# Reading a nanobody's interface with a HicA toxin

The surface this nanobody covers is made of two helical stretches and nearby loop residues, where charged side chains sit beside hydrophobic ones. It belongs to a type II toxin-antitoxin system HicA family toxin from Actinomycetes.

Target sequence: MPNFPACRGRELLAAVKRLGYTVTRQSGSHRTMEAPGRPRLLFSFHDNAEVPPGLVRKVLVRDIGLDVDTALDILKG

Starting nanobody: EVQLVESGGGLVQAGGSLRLSCVASGITISKNVLAWYRQPPGNERDWVATIVGKSTVYADSVKGRFTVSRDNAKNTLYLQMNSLEPEDTATYYCWDLNNDIWGQGTLVTVSS

This is the structural model for those sequences.
Amino acid sequence: MPNFPACRGRELLAAVKRLGYTVTRQSGSHRTMEAPGRPRLLFSFHDNAEVPPGLVRKVLVRDIGLDVDTALDILKG
Amino acid sequence: EVQLVESGGGLVQAGGSLRLSCVASGITISKNVLAWYRQPPGNERDWVATIVGKSTVYADSVKGRFTVSRDNAKNTLYLQMNSLEPEDTATYYCWDLNNDIWGQGTLVTVSS
């Protein structure tokens, strides 16, 4: 079973930006991310924070709806 | 020095097709994250599609009508646009996300 890696907050941010997401609102470490036709995302971590694998998987596969191979490609960049 | 040059834009009637090209020089694009964006007249740039590794992802508004492909031998990114609608009218840009380099854009006008 492929496992998702942990990553830095900026790395997950970069991954979702590759899907057309932009930051539409920011307050402290909270960022609202939006893209047309995709669910709104709320990130609550700073760029250097470690994002655990479960959250990475949740965002890319469950929230956004990518299949696992596509999600890993998007994350790796 | 990296340069991206788009071509293939023009005037087309609704329901028609166009294929855009984005030729890269100064780098090999096979390993890069590449995207198409478009800027409708008087509006902000909107994401169209991204190719990363072997994966392609599309904005909902173009899914099923547009196809991104990459020809590594020609160092070229393509956007095949089918079933064009007037709302597809825009300047289309390619973007190399790894190098943060944009092309100059190519204008697509879709008439009703």

Nothing here is measured in a lab: the structures are predicted, and each effect is judged by the prediction model's interface score. Numbering runs sequentially along each chain, not by an antibody scheme. Every substitution is in the binder, and the starting design is the first running best.

## 1. V33->A

What does trimming this CDR1 valine do? The mutant underperforms the start in silico. V33 lies against target R18 and G77, and with alanine the model cannot place the binder confidently. This design may depend on the two lost methyl groups.

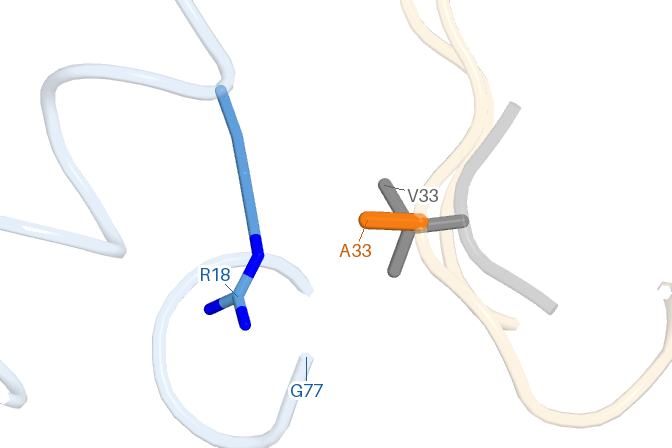
V33->A beside target R18 and G77, with the old side chain gray, the new one orange and target residues blue. Dashes in these pictures mark polar contacts in a single prediction; the text counts only contacts that most of the models share.

## 2. T50->V

Can a methyl replace this CDR2 hydroxyl? The mutant is far inferior by the score. T50 rests on target R18 and hydrogen-bonds to its backbone. Valine has the same shape but no hydroxyl, which may explain why no reliable pose emerges.

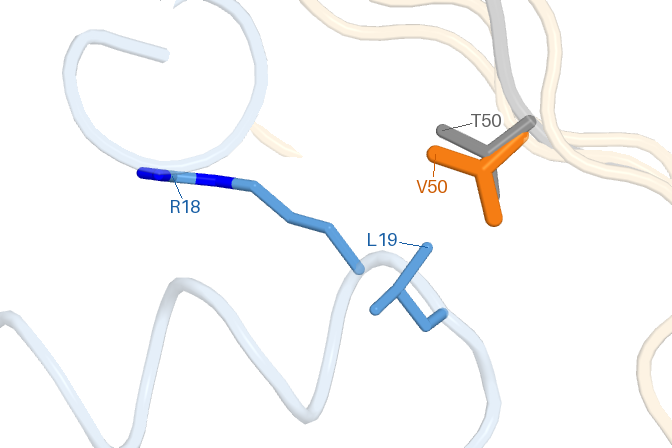
T50->V laid onto the earlier pose, near target R18 and L19.

## 3. V33->T

How about the opposite exchange in CDR1? It underperforms the start by a wide margin, leaving the pose uncertain. Threonine puts a hydroxyl where valine meets target R18 and G77, perhaps burying a polar group without a partner.

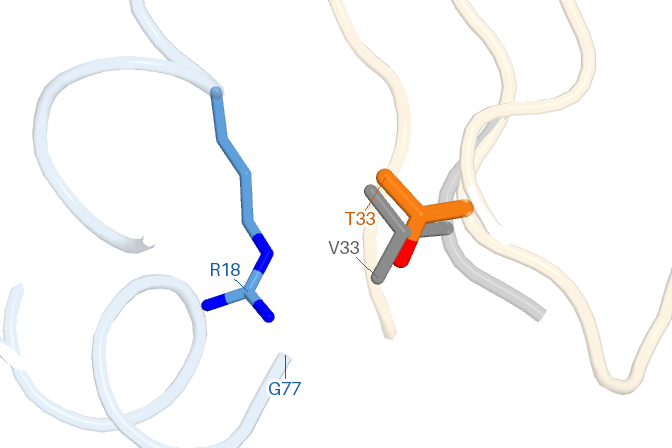
V33->T with target R18 and G77.

## 4. T50->V/L97->S

What if valine at 50 comes with a small, polar residue in CDR3? The pair is far superior by the score and becomes the running best.

T50 and L97 both press on target R18, whereas V50 only grazes R18, L19 and I74, and S97 just brushes R18. The binder's framework W47 now hydrogen-bonds to the R18 backbone, and its V57 gains contact with target L66. Removing leucine may let the binder settle differently. Since T50->V alone loses ground, L97->S matters here, but it is never tested by itself.

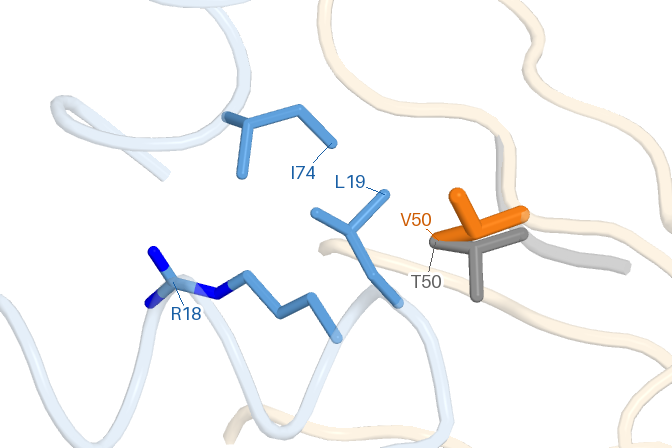
T50->V with target R18, L19 and I74.

## 5. V33->W

Is there room for tryptophan in CDR1? The mutant falls far below the running best in silico and has no dependable pose. The large indole probably cannot fit where valine meets target R18 and G77.

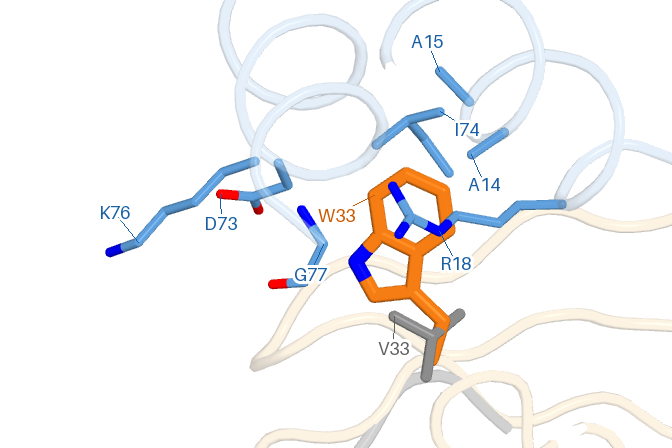
V33->W laid onto the earlier pose, among target residues including R18, I74 and G77.

## 6. Y58->I

Can isoleucine stand in for this CDR2 tyrosine? By the score, the result is inferior. Y58 skims target R38, while isoleucine makes no lasting contact with the target. So faint an interaction hardly explains the drop.

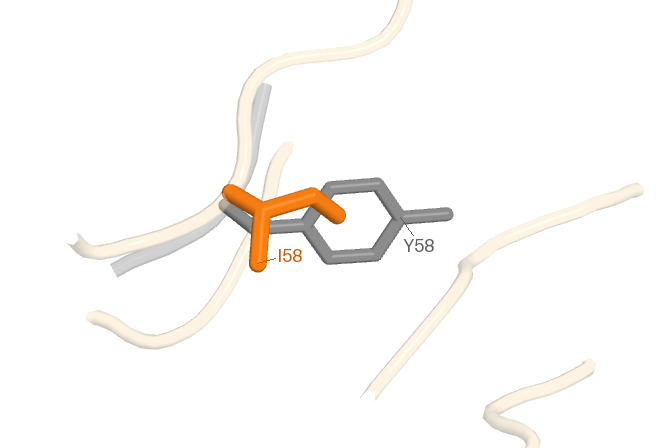
Y58->I, with no target residue close enough to draw.

## 7. V50->I

What does an extra carbon do at position 50? The mutant underperforms badly in silico, and its placement becomes unreliable. Although V50 touches target R18, L19 and I74 only lightly, the space between them may be too tight for isoleucine.

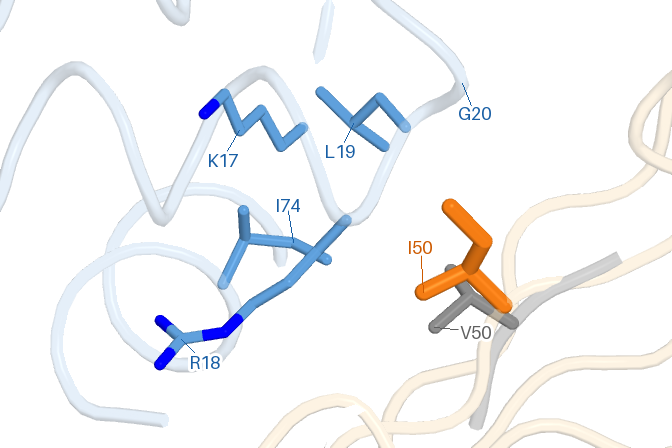
V50->I laid onto the earlier pose, near target R18, L19 and I74.

## 8. Y58->R

How does a positive charge fare at 58? Arginine is inferior to tyrosine by the score. Both skim target R38, so contacts do not distinguish them. Charge repulsion is possible, but neutral isoleucine also loses, suggesting that tyrosine contributes something of its own.

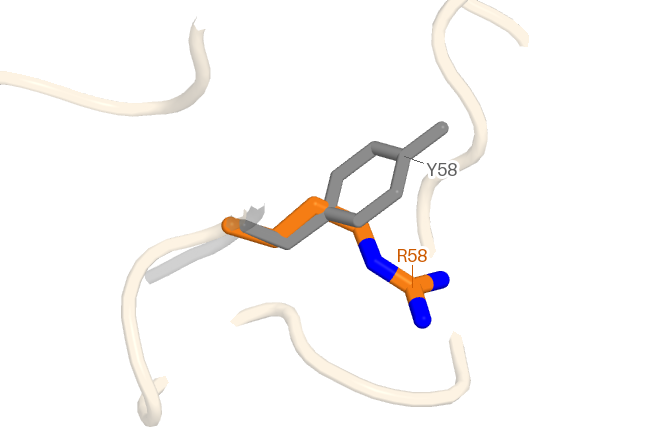
Y58->R, with no target residue near enough to show.

## 9. S55->D

Does aspartate suit this CDR2 position? It underperforms sharply in silico, with no trustworthy pose. S55 sits against target T70 and D73 and hydrogen-bonds to D73. Aspartate would trade that hydroxyl for a negative charge facing another, a likely repulsion.

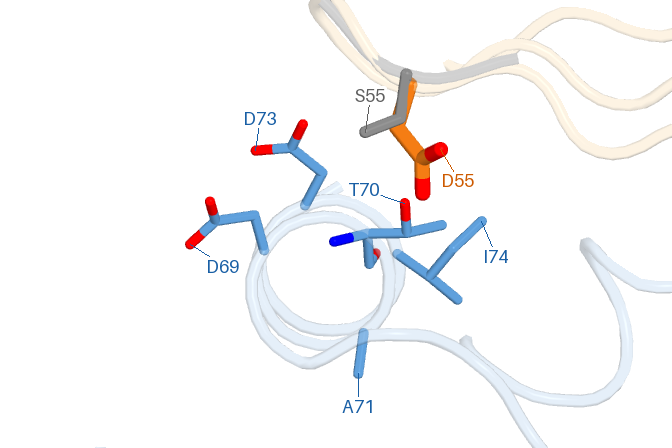
S55->D laid onto the earlier pose, near target D69, T70 and D73.

## 10. S97->M

What about a long, hydrophobic side chain in CDR3? The score rates this mutant far inferior. Serine just brushes target R18, and with methionine the model finds no convincing arrangement. Bulk probably crowds R18, consistent with the earlier gain when leucine is removed.

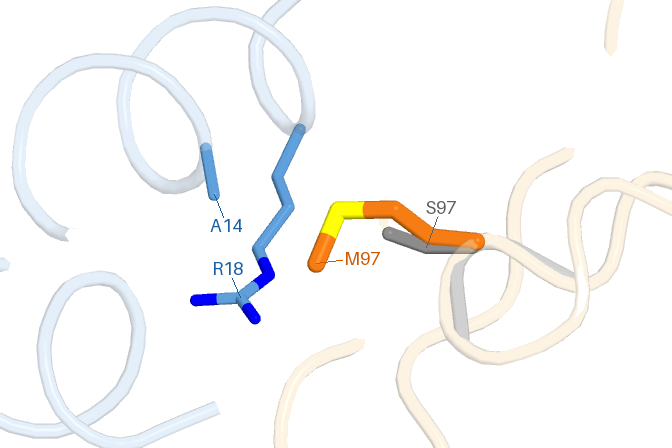
S97->M laid onto the earlier pose, beside target A14 and R18.

## 11. G53->R

What happens when this CDR2 glycine becomes arginine? The mutant outperforms the running best in silico and takes its place. Glycine makes no stable target contact, but arginine lies along target D73 and K76 and hydrogen-bonds to the backbone of G77. Its reach appears to extend the interface at the end of the target chain.

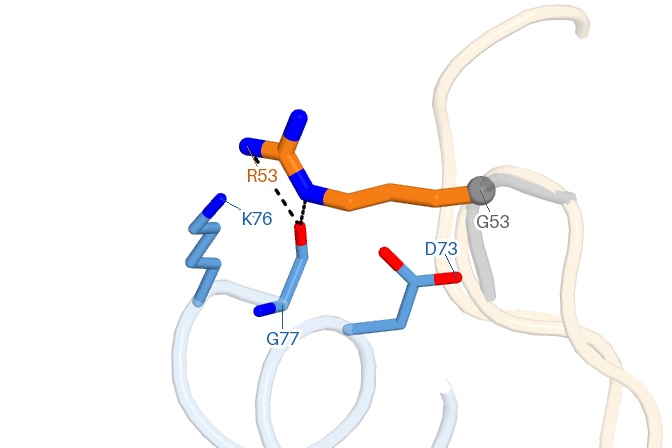
G53->R with target D73, K76 and G77.

## 12. V33->A

How does alanine at 33 fare alongside V50, R53 and S97? This mutant is superior by the score and is carried forward.

A33 keeps valine's contact with target R18 but gives up G77. Meanwhile, binder V50 packs more closely on R18, and S97 gains a hydrogen bond to it. The smaller residue may let its neighbours close in, with R53 already holding G77. The same substitution hurts the starting design, so its value depends on context.

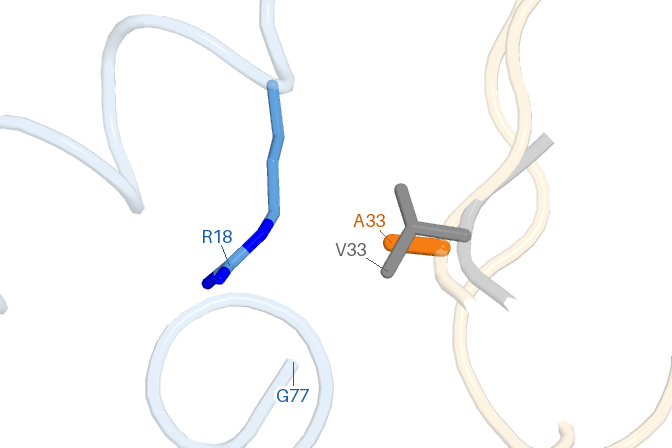
V33->A with target R18 and G77.

## 13. R53->Q

Does position 53 need its charge? Glutamine is about level by the score, and the running best keeps arginine. Q53 preserves the packing on target D73 and K76 and the hydrogen bond to G77, while binder K54 adds a backbone hydrogen bond to D73. Reach and hydrogen bonding seem to matter more than charge.

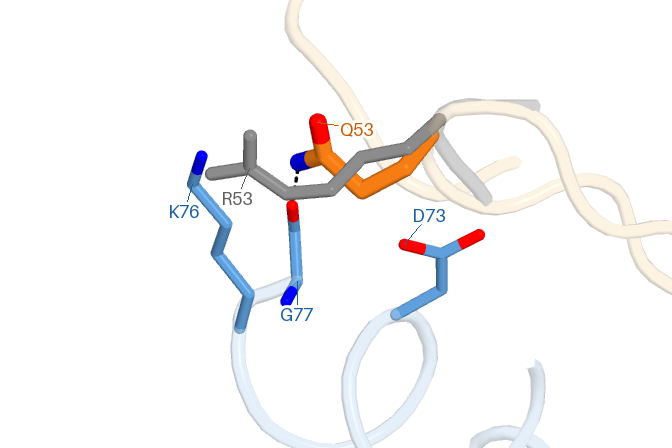
R53->Q with target D73, K76 and G77.

## 14. V52->I

What follows from lengthening this CDR2 valine? The mutant underperforms in silico. Isoleucine meets the same target residues, D73, I74 and G77, but binder V50 loses its packing on R18. The added carbon may prop the surfaces apart.

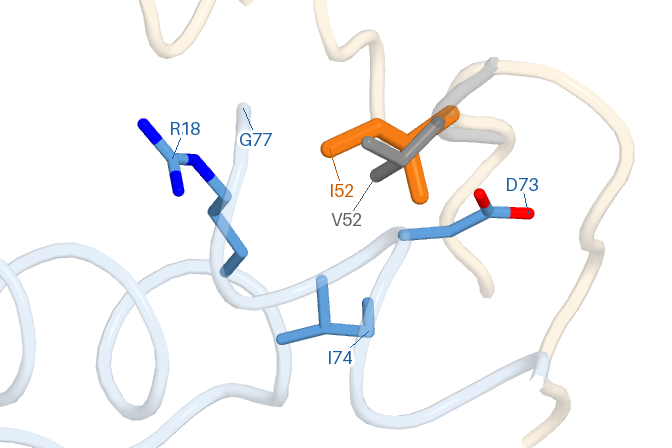
V52->I with target R18, D73, I74 and G77.

## 15. V52->Y

And an aromatic ring at 52? Tyrosine is far inferior by the score, and the pose is no longer well defined. Valine's site against target D73, I74 and G77 appears shallow, as the milder loss with isoleucine also suggests.

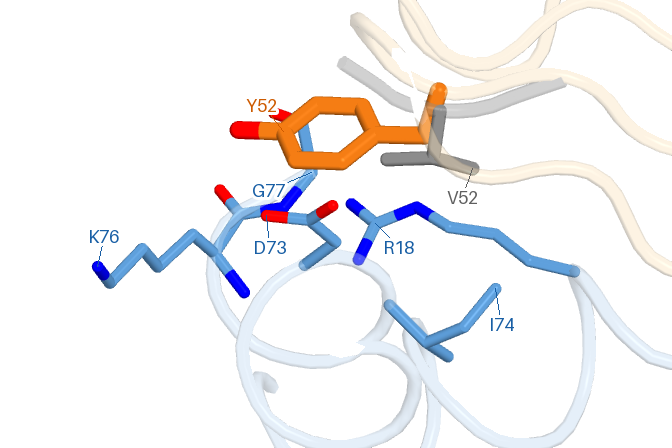
V52->Y laid onto the earlier pose, near target D73, I74 and G77.

## 16. V50->Y/W95->Q

What if CDR2 gains an aromatic residue while CDR3 loses one? The double mutant underperforms heavily in silico, without a credible pose. Beforehand, V50 packs on target R18, and W95 grazes K17 and R18. Tyrosine may crowd a site that already disfavors isoleucine, or losing tryptophan may remove support; the effects cannot be separated.

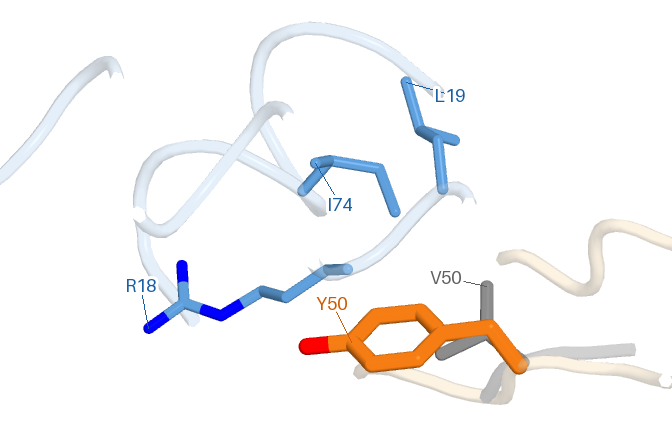
V50->Y with target R18, L19 and I74.

## What this target wants

The overall best is mutant 12, carrying V33->A/T50->V/G53->R/L97->S. It is far superior to the start by the score, with a confidently predicted interface.

Final nanobody: EVQLVESGGGLVQAGGSLRLSCVASGITISKNALAWYRQPPGNERDWVAVIVRKSTVYADSVKGRFTVSRDNAKNTLYLQMNSLEPEDTATYYCWDSNNDIWGQGTLVTVSS

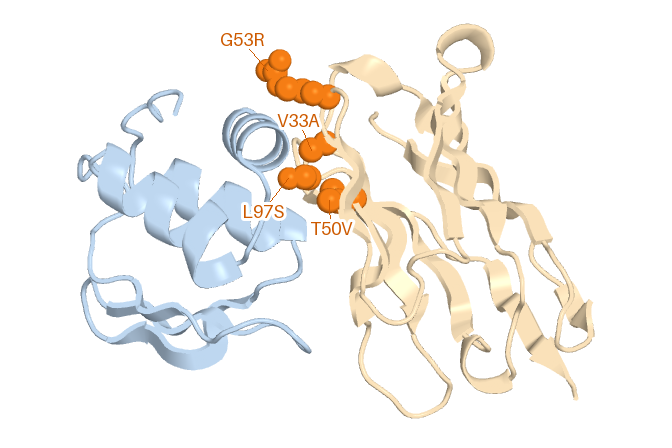
The final complex, with the target pale blue, the binder pale orange and side chains that differ from the start as orange spheres.

The predictions favor compact side chains around target R18: binder A33 and V50 for packing, and S97 for a hydrogen bond. These work as a set, since A33 and V50 each lose when introduced alone. Binder W47 hydrogen-bonds to the R18 backbone and covers target L19, G20 and R38, while V57 also rests on L19.

Around target D73, the models favor valine at binder position 52, a long polar residue such as arginine or glutamine at 53, and serine at 55. Binder K54 adds a predicted salt bridge to D73, and tyrosine is preferred at 58.

The predictions argue against extra bulk at binder positions 33, 50, 52 and 97, threonine at 33 in the starting context, and negative charge at 55.